# Fitting a minibinder to the helices of an HTH Mu-type protein

A helical surface that mixes leucine, isoleucine and valine with charges of both signs poses a double problem: a binder has to cover the greasy side chains while leaving the charged ones either wet or paired. The site here belongs to an HTH Mu-type domain-containing protein from Enterobacterales, and the binder is a 76-residue minibinder that meets it with its second and third helices.

Target sequence: MALNEWFSASELAGLPGLPGDKSSVNRKANKEEWKKRQKKGVKGVAFEFHISSLPTETQEALGLESVVSDEGDIDIEALSKIIESVELLLASRAKKISPATKAKVVAILYRAFKSSNFIDIKLIKETVDLVA

Starting binder: SERERRVRRYERRVRRLRRRFERAAGGDDSPEARVLAWALEILLALAEDEGPAGFERAFGRVEERVERFVRRKRAQ

Structure prediction before any mutation:
Amino acid sequence: MALNEWFSASELAGLPGLPGDKSSVNRKANKEEWKKRQKKGVKGVAFEFHISSLPTETQEALGLESVVSDEGDIDIEALSKIIESVELLLASRAKKISPATKAKVVAILYRAFKSSNFIDIKLIKETVDLVA
Amino acid sequence: SERERRVRRYERRVRRLRRRFERAAGGDDSPEARVLAWALEILLALAEDEGPAGFERAFGRVEERVERFVRRKRAQ
Repeated sequence: MALNEWFSASELAGLPGLPGDKSSVNRKANKEEWKKRQKKGVKGVAFEFHISSLPTETQEALGLESVVSDEGDIDIEALSKIIESVELLLASRAKKISPATKAKVVAILYRAFKSSNFIDIKLIKETVDLVA
Repeated sequence: SERERRVRRYERRVRRLRRRFERAAGGDDSPEARVLAWALEILLALAEDEGPAGFERAFGRVEERVERFVRRKRAQ
């Protein structure tokens, strides 16, 4: 039950299989009696529509774009290598940095890894050398 | 508190330096630009978590590198 299965007309407009404007999407939803719910926490009446009511090609587009995201998955091997690299670089230095700073260095470097799919150890060294 | 005022002061200095870097970089994604962007983000963490001497040392080194980077960009 964690996946987003409900979409507004604004989110749906222009997807494969649907009209480009939200008014036309709403008219289609009403004509075809899409499964809908009222969106809570907003002023006025706003509806969301369940993915199961949408045209097949729209469902496929949403499946490719939406949803089970690897953003929550931690790449343990990469994180372990980043931690090991940072510890080795810091071990040769006389100055100690706080555990809190070290944790944030690791987090920032891991985020950089996630955005580029790999990180060069030379760039890690340069970054650590500048700030440590 | 005095510590809170110091941290806010350090954060403002880092954000100012970061803006200067970003204007000169203009979306540059070279290895040098990446290292400087990461170092600037780490400086924000140092402002909160390290003592004044540690912060000032790191800030000085990063500032020197950013200023060199800016000069090169302006010469291109």

All structures and outcomes here are computed predictions, and none has been checked by experiment. Swaps always refer to binder positions.

## Along both binder helices

R65Y replaces a third-helix arginine that rests on target Leu130. The variant ranks far worse than the starting design. No reliable bound arrangement emerges, so there are no contacts to explain the drop.

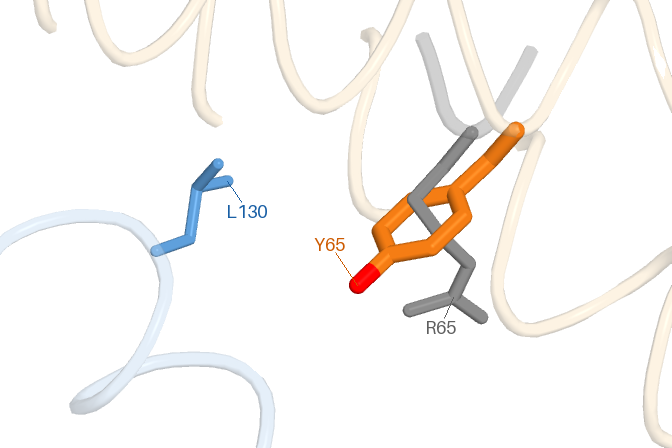
R65Y beside target Leu130, with the old side chain gray, the new one orange and target residues blue. Here and below, any dashes link polar atoms that lie close in one sampled model; the text follows the consensus of the predictions, so the two can differ.

W38A removes a second-helix tryptophan that lies against target Leu109, Ala112 and Leu123. This ranks better and becomes the best design so far. Ala38 touches target Phe113, while binder Arg34 reaches the same ring and hydrogen-bonds to the backbone of target Ala112. Although binder Asp49 loses its salt bridge to target Lys104, removing the bulky ring probably lets the helix settle more comfortably.

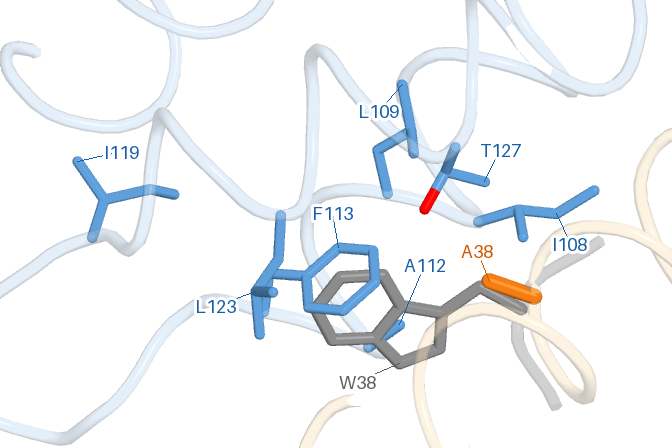
W38A among target Leu109, Ala112, Phe113 and Leu123.

With W38A carried forward, A58F enlarges a third-helix alanine that contacts target Val131. The swap is predicted to be very harmful. Phenylalanine covers target Leu130 as well as Val131, but binder Arg34 and Ala38 lose their hold around target Phe113. The ring may act as a wedge, lifting a distant part of the interface.

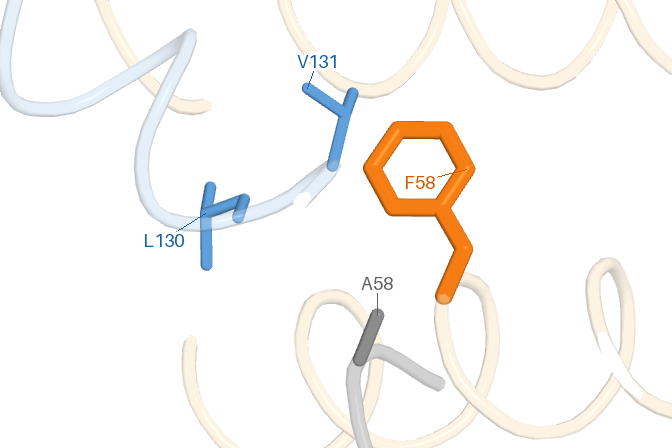
A58F with target Leu130 and Val131.

E41A/A45M changes two second-helix residues, Glu41 against target Ile108 and Ala45 against target Lys104. The pair ranks worse than the best design so far. Both new side chains keep those partners, but binder Asp49 loses its hydrogen bonds to target Ser98, and binder Glu32 approaches the like charge of target Glu126. Either swap could be responsible.

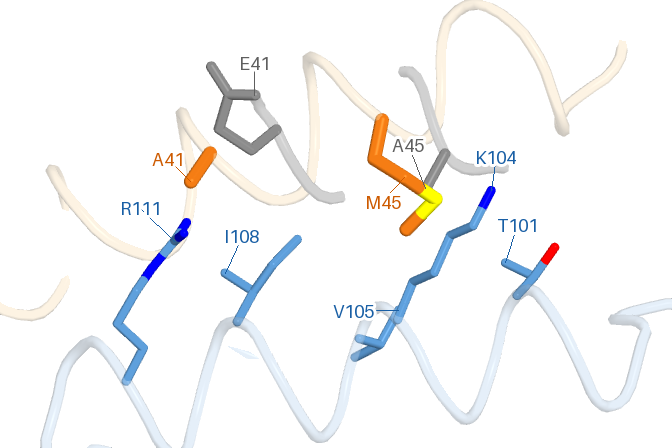
E41A/A45M near target Lys104, Ile108 and Arg111.

## Around the target's C-terminal helix

R61S shortens a third-helix arginine that touches target Leu130 and engages target Asp129 through both its charge and its backbone. The ranking is essentially unchanged, and the swap is not kept. Serine hydrogen-bonds to the backbone of target Leu130, and binder Arg57 to that of target Val131, which may offset the lost salt bridge.

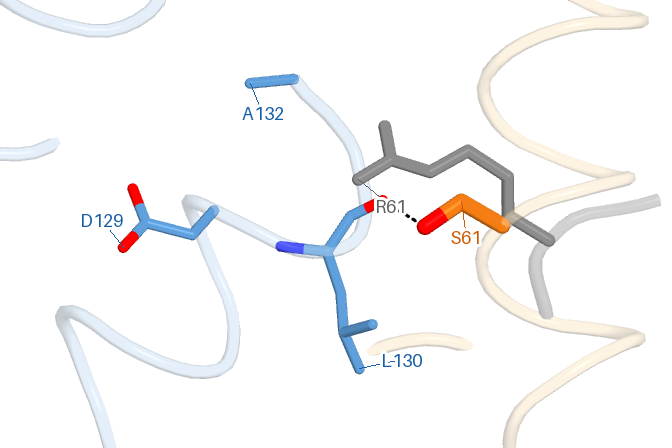
R61S beside target Asp129, Leu130 and Ala132.

A39Y puts a ring on the second helix where alanine only grazes target Thr127, Leu130 and Val131. It ranks far worse. Tyrosine hydrogen-bonds to target Glu126 and lies across Thr127 and Leu130, but the binder shifts, and its Pro31 and Arg34 lose contacts. Making room for the ring seems to cost more than it returns.

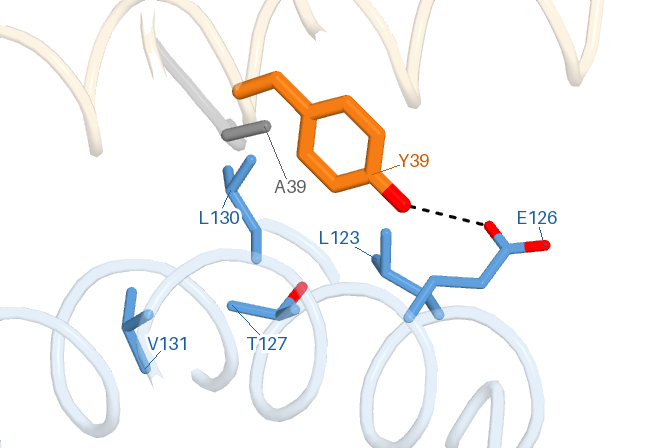
A39Y facing target Glu126, Thr127 and Leu130.

## The second helix, from end to end

R34W replaces the arginine that touches target Phe113 and bonds to the backbone of target Ala112. The swap is predicted to be harmful. Tryptophan spreads over target Ala112, Phe118, Ile119, Leu123 and Ile124, yet the hydrogen bond disappears and binder Ala38 leaves target Phe113. Broader greasy contact apparently fails to repay those losses.

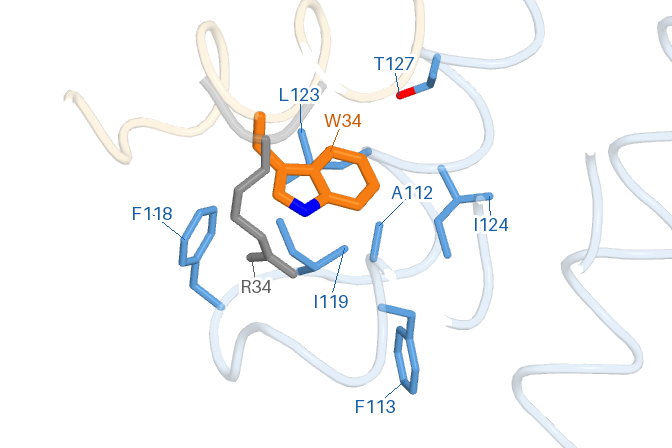
R34W among target Ala112, Phe113, Phe118, Ile119 and Leu123.

V35N/R68Q alters a valine nestled against target Leu123, Glu126 and Thr127, along with a third-helix arginine that has no lasting target contact. This variant ranks far worse. Asn35 keeps target Leu123 and hydrogen-bonds to Thr127, while binder Pro31 and Arg34 lose contacts. Partly burying a polar amide is a plausible cost, though the two swaps are not separated.

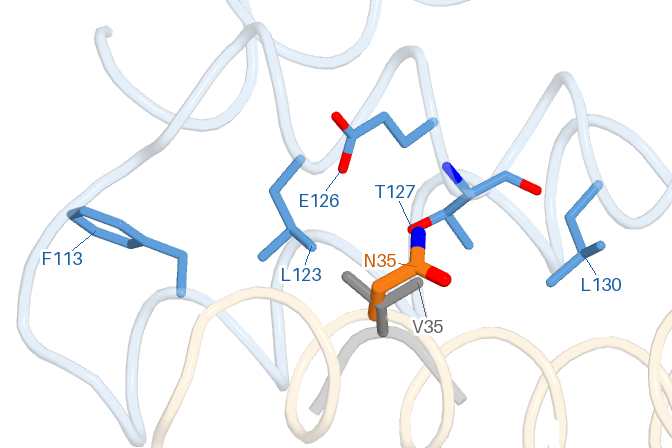
V35N with target Leu123, Glu126 and Thr127.

A38M lengthens the alanine that touches target Phe113. The result ranks far below the best design so far. Methionine meets target Ala112, and several contacts of the starting design return as binder Arg34 loses those it had gained. Like tryptophan, methionine may simply be too large here.

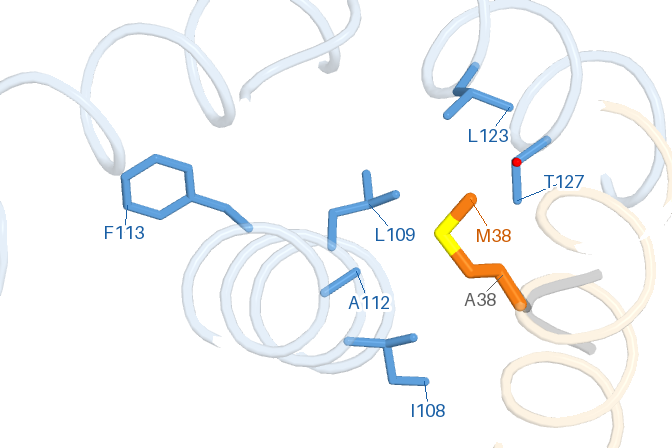
A38M near target Ala112, Phe113 and Leu123.

At the far end of the helix, D49Q replaces an aspartate that hydrogen-bonds to target Ser98 and Thr101. It is predicted to be harmless but brings no gain, so aspartate stays. Glutamine still bonds to target Ser98 and rests on Thr101, suggesting that a neutral polar group can serve in this arrangement.

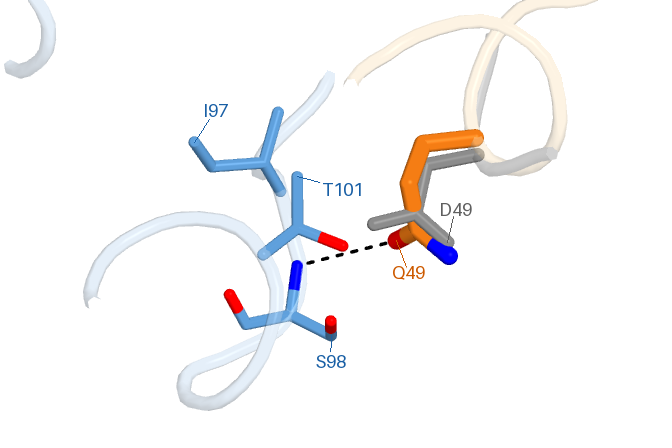
D49Q beside target Ile97, Ser98 and Thr101.

## The hydrophobic face and its charged rim

V35R/A38L changes both the valine on target Leu123, Glu126 and Thr127 and the alanine on target Phe113. Together they rank worse. The binder shifts, with Arg35 forming a salt bridge to target Asp120 close to the like charge of Lys122, and Leu38 meeting target Ile108 and Leu123. Bulk at binder position 38 is again a suspect, but this variant alone cannot assign blame.

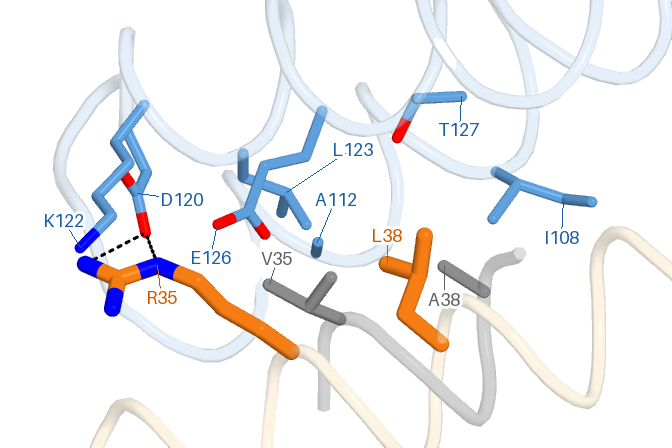
V35R/A38L with target Ile108, Asp120, Lys122 and Leu123.

E41Y/R61F puts aromatic rings in place of the glutamate on target Ile108 and the arginine paired with target Asp129. The combination is predicted to be very harmful. The binder cannot be placed with confidence, leaving the cause and each swap's share unknown.

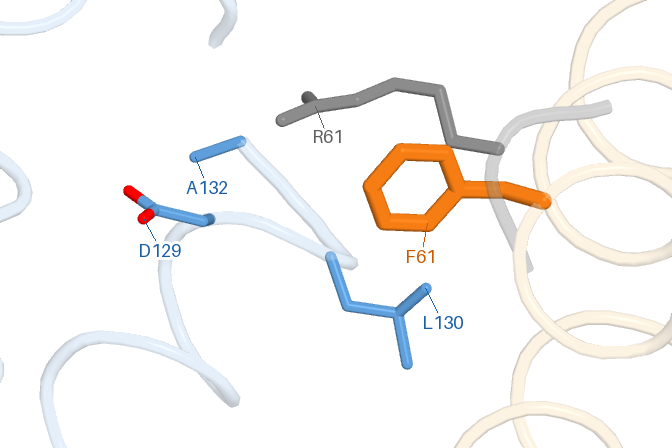
R61F near target Asp129, Leu130 and Ala132.

V35R now comes alone, replacing the valine on target Leu123, Glu126 and Thr127 while binder Ala38 stays. It ranks better and joins W38A in the best design so far. Arg35 pairs with target Asp120 and lies along Lys122 and Leu123, despite the lysine's positive charge. The binder shifts, giving up contacts made by its Pro31 and Arg34 but bringing its Ala38 onto target Leu123 and its Ile42 onto target Thr127 and Leu130. The salt bridge and new seating likely account for the gain, and the comparison identifies leucine as the liability in V35R/A38L.

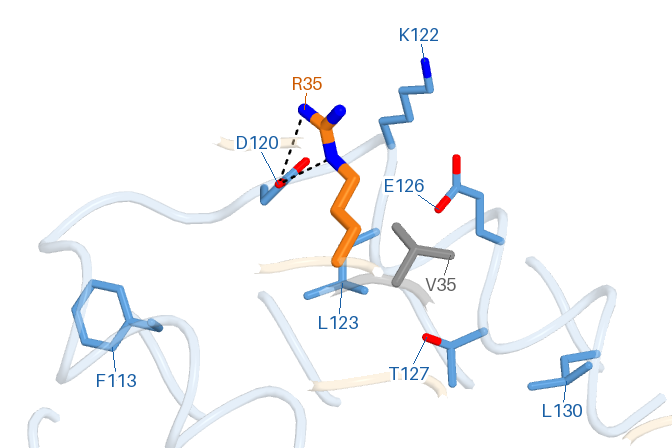
V35R beside target Asp120, Lys122 and Leu123.

A39I/A45V enlarges two alanines, one just brushing target Leu130 and the other against target Lys104. The pair is predicted to be helpful, and both are carried forward. Ile39 meets target Leu123 and Glu126, Val45 stays on target Lys104, and binder Leu46 reaches target Leu130. Modest branched side chains may fill space that the earlier tyrosine and methionine fit poorly, although those were tried before V35R and neither new swap is tested alone.

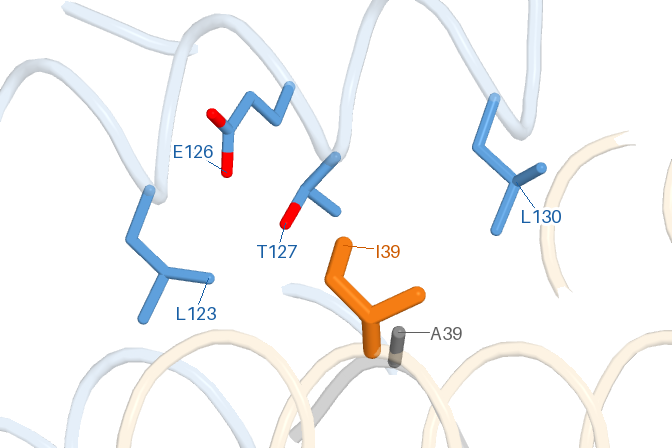
A39I among target Leu123, Glu126, Thr127 and Leu130.

I42L reshapes a central isoleucine that contacts target Val105, Ile108, Thr127 and Leu130. The variant ranks worse. Leucine trades target Val105 for Val131, and binder Arg61 loses its salt bridge to target Asp129. Since the two side chains are the same size, the position of the branch probably matters.

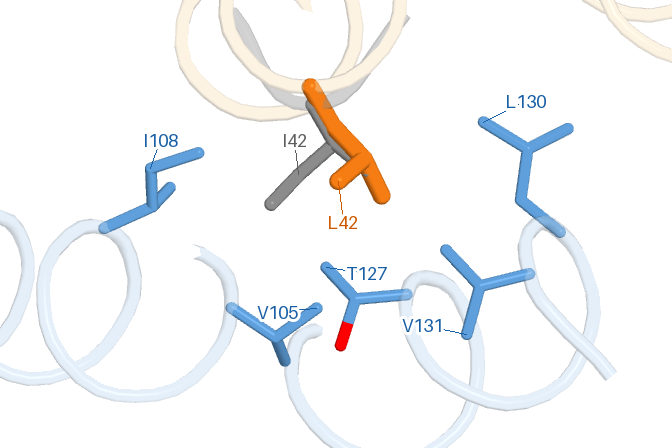
I42L with target Val105, Ile108, Thr127, Leu130 and Val131.

R35L/D49N neutralizes the arginine paired with target Asp120 and the aspartate that now pairs with target Lys104 and bonds to Thr101. This ranks far worse than the best design so far. Leu35 still touches target Lys122 and Leu123, but Asn49 hardly reaches its partners. Losing salt bridges at both ends of the helix is a likely cause, with neither swap singled out.

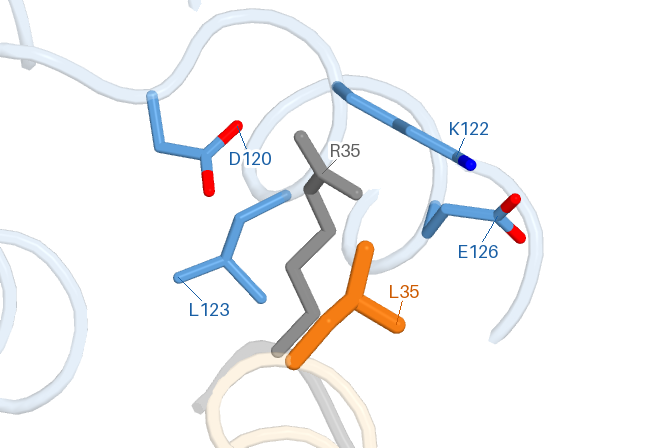
R35L near target Asp120, Lys122 and Leu123.

R61E reverses the charge of the arginine paired with target Asp129. The ranking barely moves, and arginine is retained. Glutamate makes only glancing contact with target Leu130. Taken with R61S, this suggests that the salt bridge here contributes little.

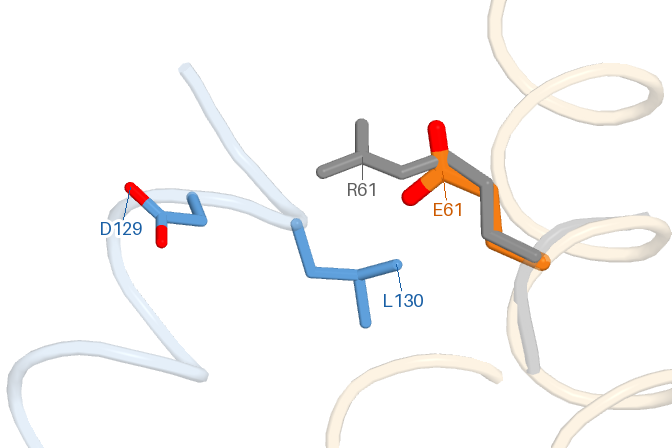
R61E beside target Asp129 and Leu130.

## The interface as a whole

The best design overall carries V35R/W38A/A39I/A45V. It ranks far better than the start, and its interface is predicted with confidence.

Final binder: SERERRVRRYERRVRRLRRRFERAAGGDDSPEARRLAAILEILLVLAEDEGPAGFERAFGRVEERVERFVRRKRAQ

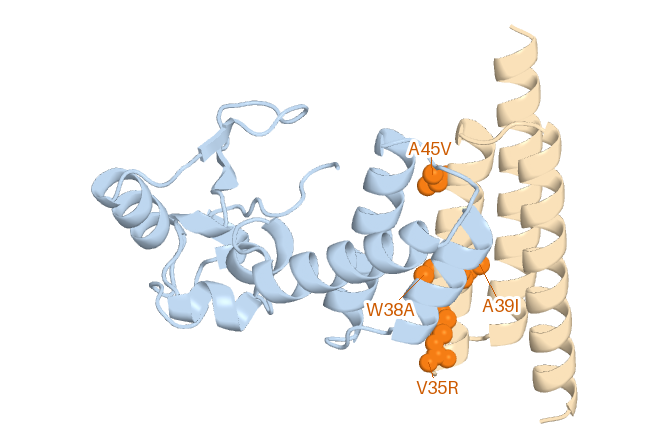
The final complex, with the target pale blue, the binder pale orange and side chains that differ from the start as orange spheres.

The predictions favor a second helix with a compact hydrophobic face. Binder position 42 prefers isoleucine to leucine against target Val105, Ile108, Thr127 and Leu130. Position 38 does best as alanine, while isoleucine at 39 and valine at 45 help as a pair.

They also favor complementary charges flanking that face: binder Arg35 by target Asp120, and binder Asp49 by target Lys104 and Thr101, although glutamine at 49 is tolerated in an earlier design. Binder Glu41 and Arg65 end up paired with target Arg111 and Glu126, respectively, and seem worth keeping. Binder position 61 is more forgiving, accepting serine or glutamate.

The main thing to avoid is excess bulk. Tryptophan, methionine and leucine all trail alanine at binder position 38, and every variant that introduces an aromatic ring, whether at 34, 39, 58, 65 or at 41 and 61 together, ranks worse, even where the ring gains contacts of its own.